Q: The target is a nucleotidyltransferase from Chitinophagaceae: MDIEHPEFLNFLRCAKENKLRYLCIGGYAVNYYGFHRMTEDLDVWIAPTNQNKDCFFNTMLCMGYTESEFEDIKKEDFTTYFMCSLGGRPNVIDVLTILHHSLNFDEAEKNMTIHSLNNSIELKMVSYELLKETKLSSHRPKDLWDISQLEKLRNNR

The starting minibinder is: MRSLSEITPEDEEFVLRQLLENRPEIPVAGSRNPPNPEHDARFFPRESIERVIEIIKDALRRLGIDPSDLPPLVISSYIKRFLRQ

Here is the predicted structure of the unmutated complex.
């Protein structure tokens, strides 16, 4: 699935308009760094702060969600583990606040990569080095395989 | 005790099966106007997340794998796989 899917572009546009602090991770970040594979989900890490919580809900309102549907969730503490999924199959956006207790969002944001998709839409994503670190932290065989493929591609460039 | 880095595909399948057998609740929290299931939002209340974490940790202990330092990204992956069932 292409990052230019209408629902992903809607999220990215609304995130920019509402100043949501986020970083793309997972399969679309892997694809940006040169290994093209099928992926269905947009995986998004957001800053674990209550100011960013306000930005996140404004992003959801911009995307067309109604406030009455998430009133109880507005009480959640975004400085701890929070997760949600936006959309259904096949185009899901997965949102989470904490990747690993040793990873700091502010440090990752300082080193982020910004990719322009078109005139006004940006995709912000983790640096290449952090992408490798997050997949190594997962300990899953498929993530370790992704790392090996990315290193091969970069060495051949 | 094995570490998380030694987990095999068979071990991952066992963990997923424990989630399926326990069937933790995953509420649907929001929709758009007009409603379309392809646009639903699913929020995971803290209690549901905590239950999922304990199910995963218990399954890992049964496999002889040290569940200390279980990364949230791994938890998210299991939740996504569970929801796709």
């Amino acid at each position: 699935m292409d990052i230019e899917h209408p629902e992903f572009l809607n999220f990215l546009r609304c995130a920019k308009e509402n100043k949501l602090r986020y970083l793309c991770i997972g399969g679309y970040a892997v694809n940006y760094y040169g290994f093209h594979r099928m992926t269905e989900d947009l995986d998004v890490w957001i800053a674990p702060t209550n100011q960013n919580k306000d930005c996140f809900f404004n992003t959801m309102l911009c995307m067309g969600y109604t406030e009455s549907e998430f009133e109880d969730i507005k009480k959640e503490d975004f400085t701890t583990y929070f997760m949600c999924s936006l959309g259904g199959r096949p185009n899901v956006i997965d949102v989470l606040t904490i990747l690993h207790h040793s990873l700091n969002f502010d440090e990752a944001e300082k080193n982020m990569t910004i990719h322009s998709l078109n005139n006004s839409i940006e995709l912000k994503m983790v640096s290449y080095e952090l992408l490798k670190e997050t997949k190594l932290s997962s300990h899953r065989p498929k993530d370790l395989w992704d790392i090996s493929q990315l290193e091969k591609l970069r060495n051949n460039r | 005790m094995r570490s998380l880095s030694e987990i095999t595909p068979e071990d991952e399948e066992f963990v997923l099966r424990q989630l399926l057998e326990n069937r933790p609740e995953i509420p649907v929290a929001g929709s758009r106007n007009p409603p379309n299931p392809e646009h639903d939002a699913r929020f995971f209340p803290r209690e549901s997340i905590e239950r999922v974490i304990e199910i995963i940790k218990d399954a890992l202990r049964r496999l002889g794998i040290d569940p200390s330092d279980l990364p949230p990204l791994v938890i998210s992956s299991y939740i996504k796989r569970f929801l796709r069932q």

Both the structures and the effects discussed here are computed predictions, and real binding may differ.

The first trial changes the binder's A to I at position 29 and R to T at position 42. A29 grazes target E69, and R42 pairs backbones with target S85. Which way does affinity move?

A: Nowhere much, by prediction, so the starting design stays the baseline. I29 rests against target D72, and T42 keeps the backbone hydrogen bond, which needs no particular side chain.

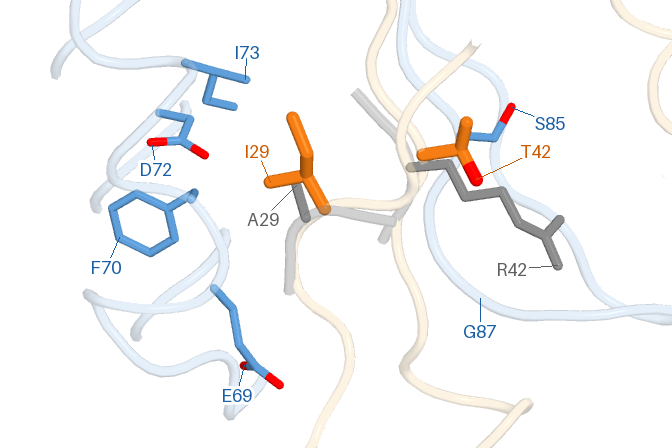
A to I at position 29 and R to T at position 42 near target E69, D72 and S85, with old side chains gray, new ones orange and target residues blue. Here and below, any dashes link polar atoms that lie close in one sampled model; the discussion ignores those that don't recur across predictions.

Q: Next come A to K at position 41 and F to M at position 43. A41 touches target Y65, and F43 lies against target M60, F70, I73, F82 and C84. Is this worth synthesizing for tighter binding?

A: No, it is predicted to bind worse, and it has no reliable placement on the target. A charge beside this greasy patch or the missing ring could be responsible.

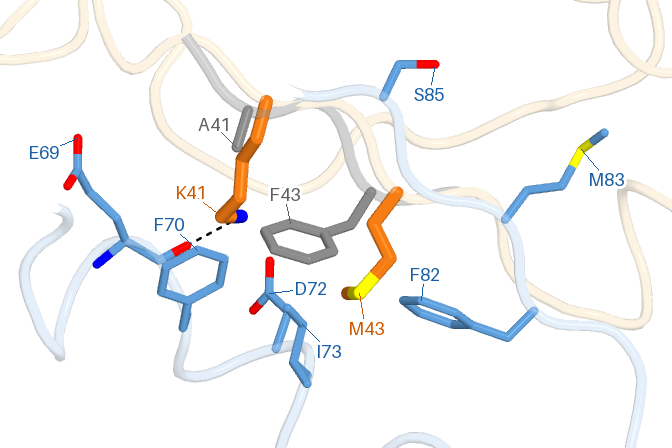
A to K at position 41 and F to M at position 43 near target F70, I73 and F82.

Q: Take R to Y at position 46 and I to Y at position 79. R46 touches target T80, and I79 brushes target M83. Is affinity likely to rise or fall?

A: It is predicted to fall sharply. The binder's position becomes uncertain, so contacts cannot explain the loss.

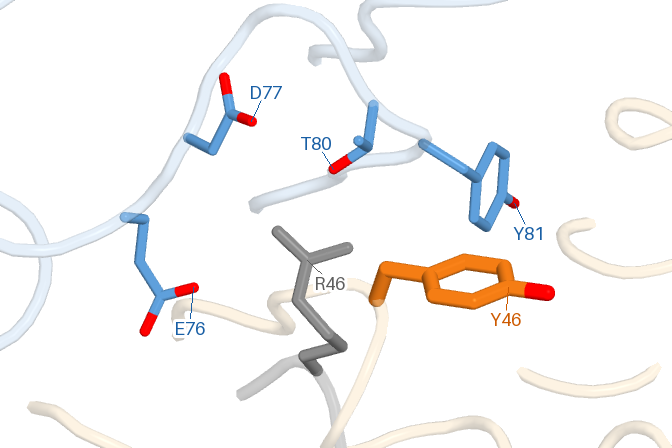
R to Y at position 46 near target E76, D77, T80 and Y81.

Q: Consider R to A at position 32 and S to K at position 77. R32 skims target G64 and Y65, while S77 has no stable contact. Where does affinity go?

A: It stays about put in the prediction, as does the baseline. A32 has no lasting contact. K77 reaches target R140, but like charges may cancel the packing benefit.

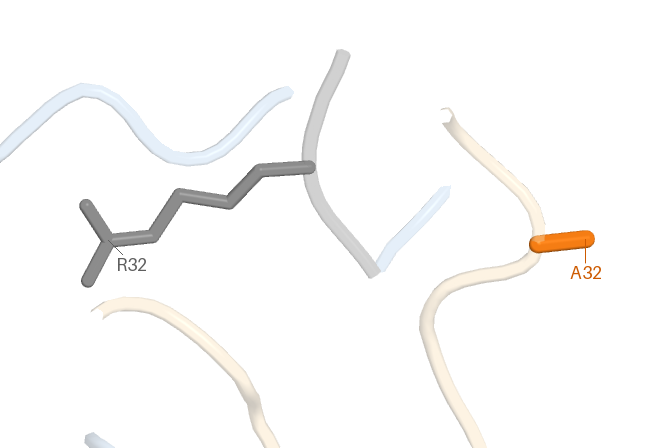
R to A at position 32, with the old binder laid onto the new pose and no target residue close enough to draw.

Q: Now H to R at position 39 and S to H at position 77. H39 has a backbone hydrogen bond to target Y65, and S77 is free. Is this one worth making?

A: Yes, tighter binding is predicted, and it becomes the baseline. R39 keeps that bond, adding a salt bridge to target E7 and a hydrogen bond to the target's M63 backbone. H77 packs and hydrogen-bonds with target R140, perhaps suiting it because histidine is mostly uncharged. Either replacement could account for the gain.

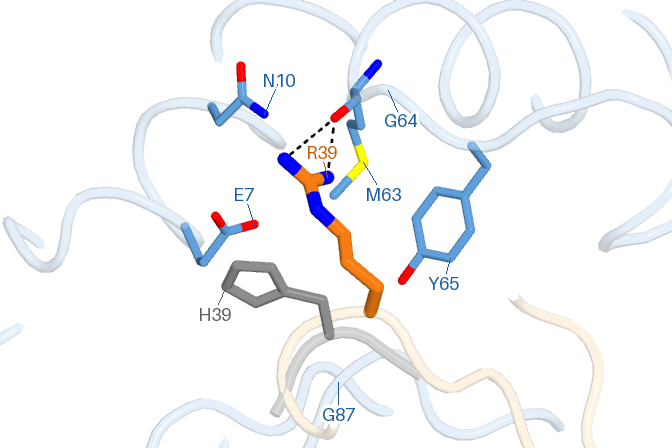
H to R at position 39 near target E7, M63 and Y65.

Q: Try D to A at position 40 and A to I at position 41. D40 pairs backbones with target G87, and A41 only grazes target M60, S85 and L86. Does affinity gain or lose?

A: A gain is expected, and both replacements join the baseline. A40 keeps the pairing, while I41 nestles among target M60, Y65, E69, F70 and L86. Filling that largely hydrophobic hollow plausibly helps, though position 40 may contribute.

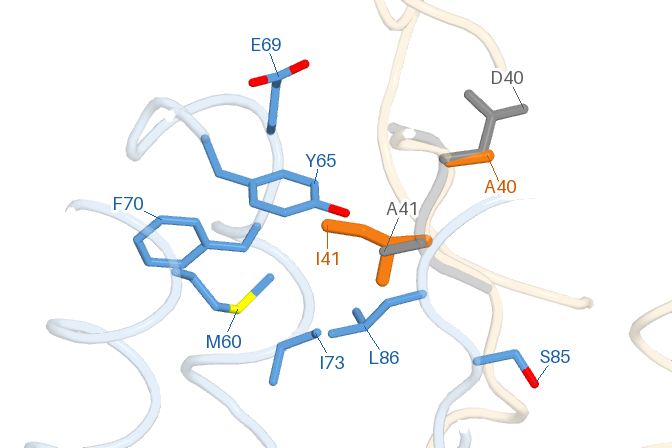
D to A at position 40 and A to I at position 41 near target M60, Y65, F70 and L86.

Q: What about E to N at position 12 and R to S at position 84? E12 brushes target R140, and R84 forms salt bridges with target D41 and D94. Which way does affinity move?

A: Downward, in the prediction. Neither new residue holds a contact, and leaving those aspartates without the arginine is the likelier cost.

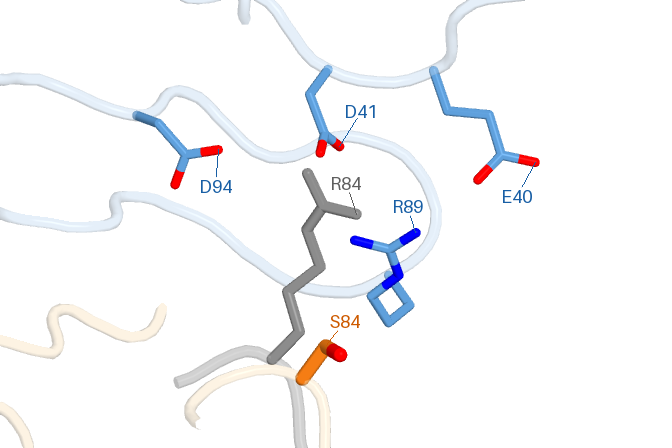
R to S at position 84 near target D41 and D94.

Q: This trial has R to G at position 39 and H to N at position 77. R39 now engages target G64, Y65 and E69, the last by a salt bridge, and H77 hydrogen-bonds to target R140. Is it worth synthesizing?

A: No, predicted binding is much worse. G39 retains only the backbone bond to Y65, and N77 touches R140 without hydrogen bonding. Either loss may matter, and glycine may also loosen the loop.

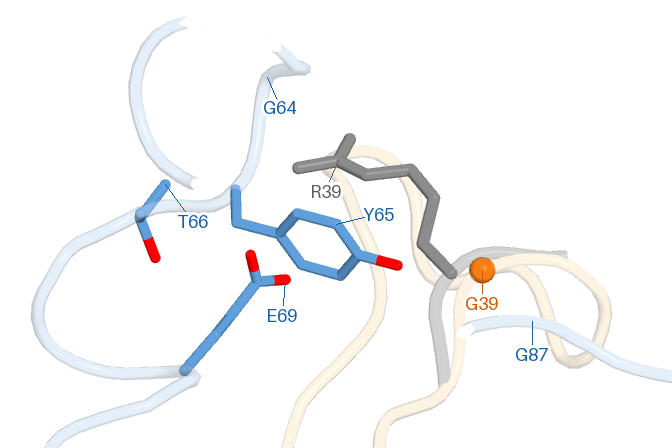
R to G at position 39 near target G64, Y65 and E69.

Q: Assess E to Q at position 38 with I to Y at position 41. E38 sits near the like-charged target E7, and I41 fills the hollow by target M60 and F70.

A: A large loss of affinity is expected. Q38 rests on E7. Y41 reaches target I73 and C84 but leaves F70, and binder R39 loses its backbone bond to target Y65. The ring may be bulky enough to shift the loop.

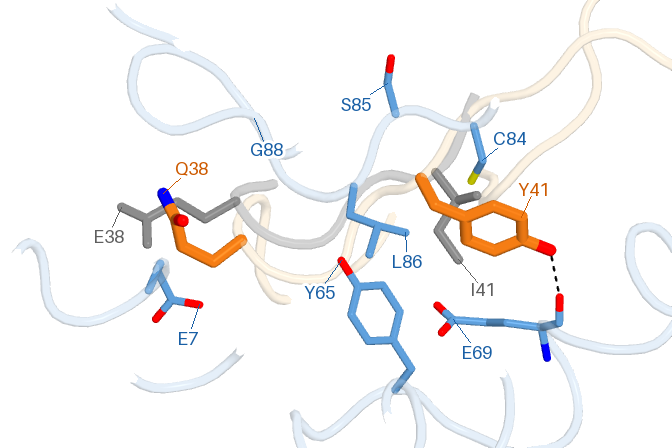
E to Q at position 38 and I to Y at position 41 near target E7, Y65, E69 and C84.

Q: Next are P to D at position 9 and I to L at position 49. P9 has no stable contact, and I49 leans on target Y81. Where does affinity go?

A: Upward, by prediction, giving a new baseline. D9 stays clear of the target, while L49 touches target Y81 and F82. Binder I53 also meets Y81, and binder R46 hydrogen-bonds to the target backbone at D77 and Y81. This helix seems better seated, though neither replacement is isolated.

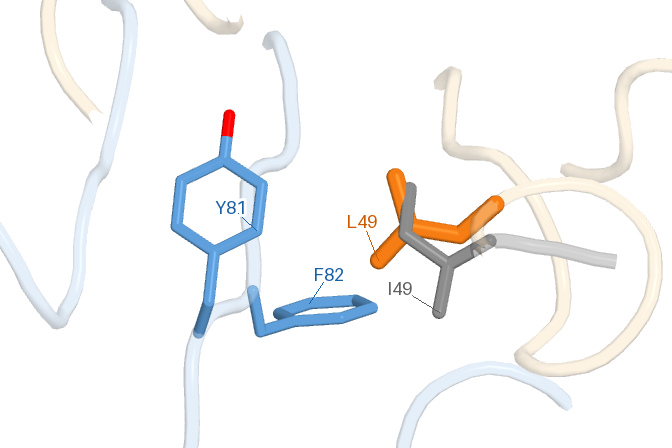
I to L at position 49 near target Y81 and F82.

Q: Take F to V at position 43 and S to A at position 76. F43 now covers target D72, I73, E76, F82 and C84. S76 hydrogen-bonds to target Y81 and touches target L96. Is this worth making?

A: No, it is expected to bind far worse. V43 reaches only I73 and C84, and A76 merely grazes target M83. Both the smaller hydrophobic surface and the missing hydroxyl could hurt.

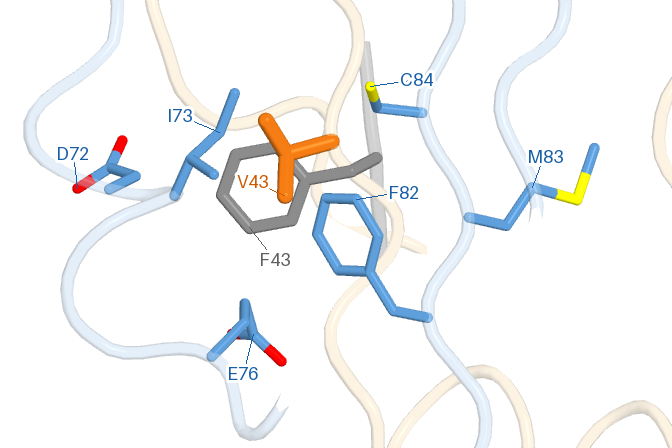
F to V at position 43 near target I73, F82 and C84.

Q: Assess S to F at position 76 alone, again replacing the serine that bonds to target Y81.

A: Predicted affinity drops steeply. F76 lies against target M83, D94 and L96, but the bonds to Y81 vanish, as do binder R46's bonds to the target backbone. The ring probably pushes the surfaces out of register.

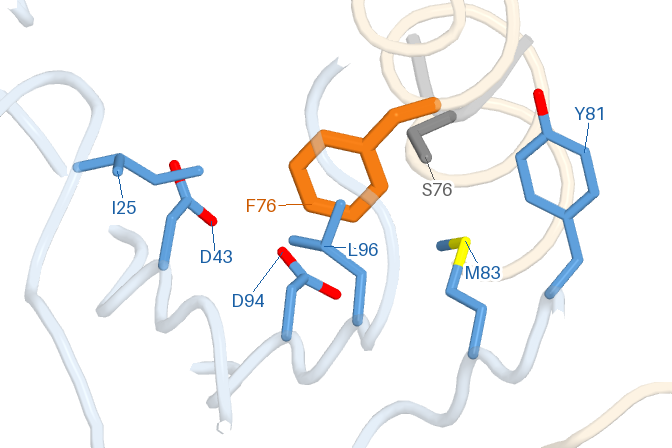
S to F at position 76 near target Y81, M83, D94 and L96.

Q: Combine S to F at position 76 with F to R at position 14, where F14 has no lasting target contact. Which way does affinity move?

A: Far below the baseline again, in the prediction. R14 finds no partner, and the same bonds disappear, so F76 likely explains it.

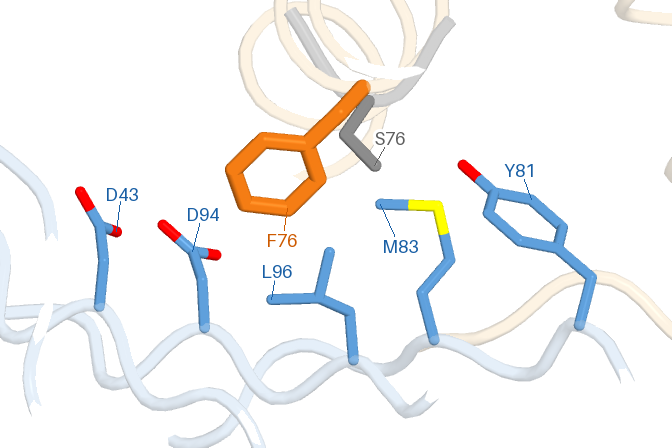
S to F at position 76, from the paired variant, near target Y81, M83 and L96.

Q: Try A to V at position 40 and S to N at position 76. A40 pairs backbones with target G87, and S76 contacts target Y81 and L96. Is it worth synthesizing?

A: No, weaker binding is predicted. V40 keeps the pairing. N76 still hydrogen-bonds to Y81 but loses the backbone bond and the L96 contact, suggesting that polarity alone is insufficient.

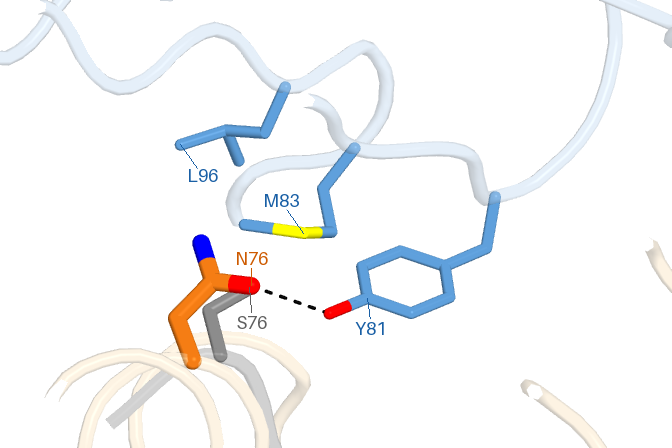
S to N at position 76 near target Y81, M83 and L96.

Q: Assess S to D at position 76 with H to D at position 77. The old residues hydrogen-bond to target Y81 and R140, respectively.

A: A loss of affinity is expected, even though D77 forms salt bridges with target R140 and K142. D76 keeps the backbone bond to Y81 but loses serine's other hydrogen bond. Burying a charge beside target L96 may outweigh the bridges.

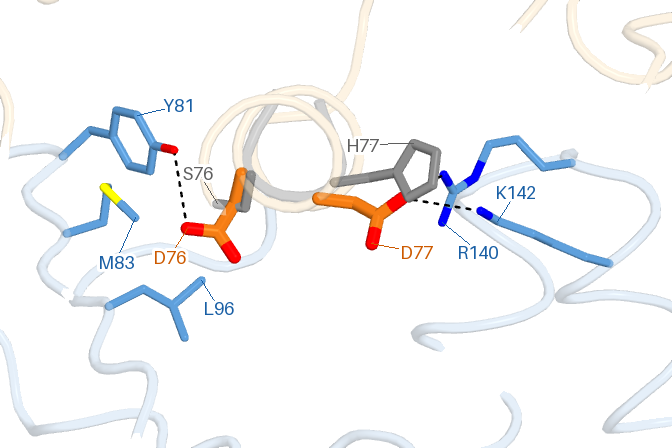
S to D at position 76 and H to D at position 77 near target Y81, L96, R140 and K142.

Q: Consider E to Q at position 38 and F to L at position 43. E38 now skims target G87 and G88, and F43 spans the patch around target I73 and F82. Where does affinity go?

A: Sharply downward, by prediction. Q38 gains backbone bonds with target G88 and R89, but L43 touches only target D72 and I73. Leucine probably covers too little of the patch, though Q38 cannot be cleared.

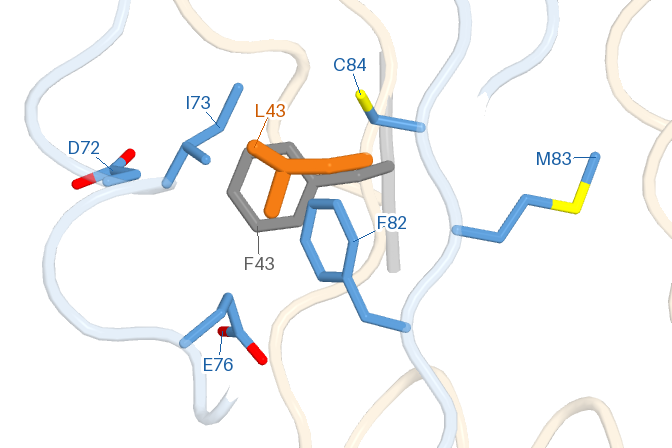
F to L at position 43 near target D72, I73, F82 and C84.

Q: Take L to F at position 83, where L83 hardly reaches target S85. Is this worth making?

A: Yes, it is predicted to bind more tightly and becomes the baseline. F83 settles against S85, the larger ring apparently closing a gap.

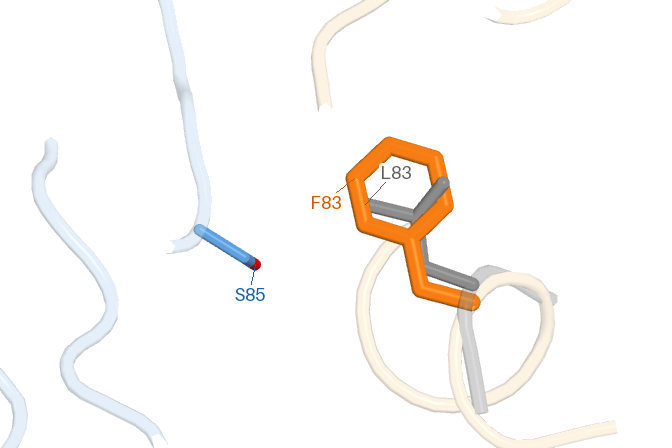
L to F at position 83 near target S85.

Q: Which design is best overall?

A: That one, predicted to bind far better than the start. It carries D9, R39, A40, I41, L49, H77 and F83: MRSLSEITDEDEEFVLRQLLENRPEIPVAGSRNPPNPERAIRFFPRESLERVIEIIKDALRRLGIDPSDLPPLVISHYIKRFFRQ

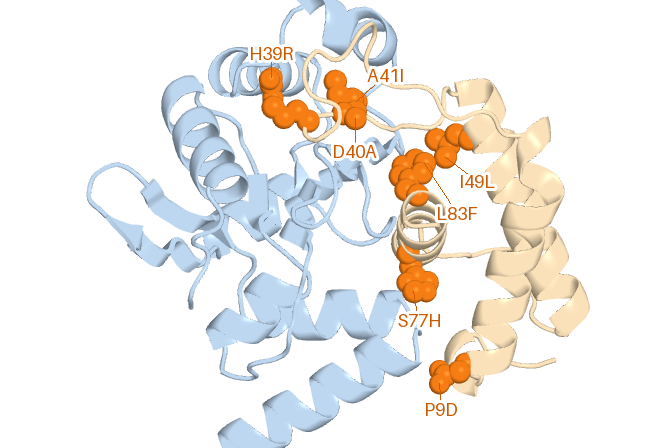
The final complex, with the target pale blue, the binder pale orange and side chains that differ from the start as orange spheres.

Q: What does this target want from a binder?

A: The predictions favor a loop whose backbone, at binder positions 38, 40 and 42, pairs with target G88, G87 and S85. Within it they favor arginine at 39, a medium hydrophobic side chain at 41 for the hollow by target M60 and F70, and phenylalanine at 43 over target I73 and F82.

On the binder's helices, they favor R46 and L49 around target Y81, a small hydroxyl at 76, histidine at 77 facing target R140, and an aromatic ring at 83. Positive charges at 80 and 84 suit the target's D41, D43 and D94.

They disfavor bulk at 76 most clearly. With less certainty, since these replacements come in pairs, they also argue against any other departure from S76, lysine or tyrosine at 41, nonaromatic residues at 43, and removing the arginines at 39, 46 or 84.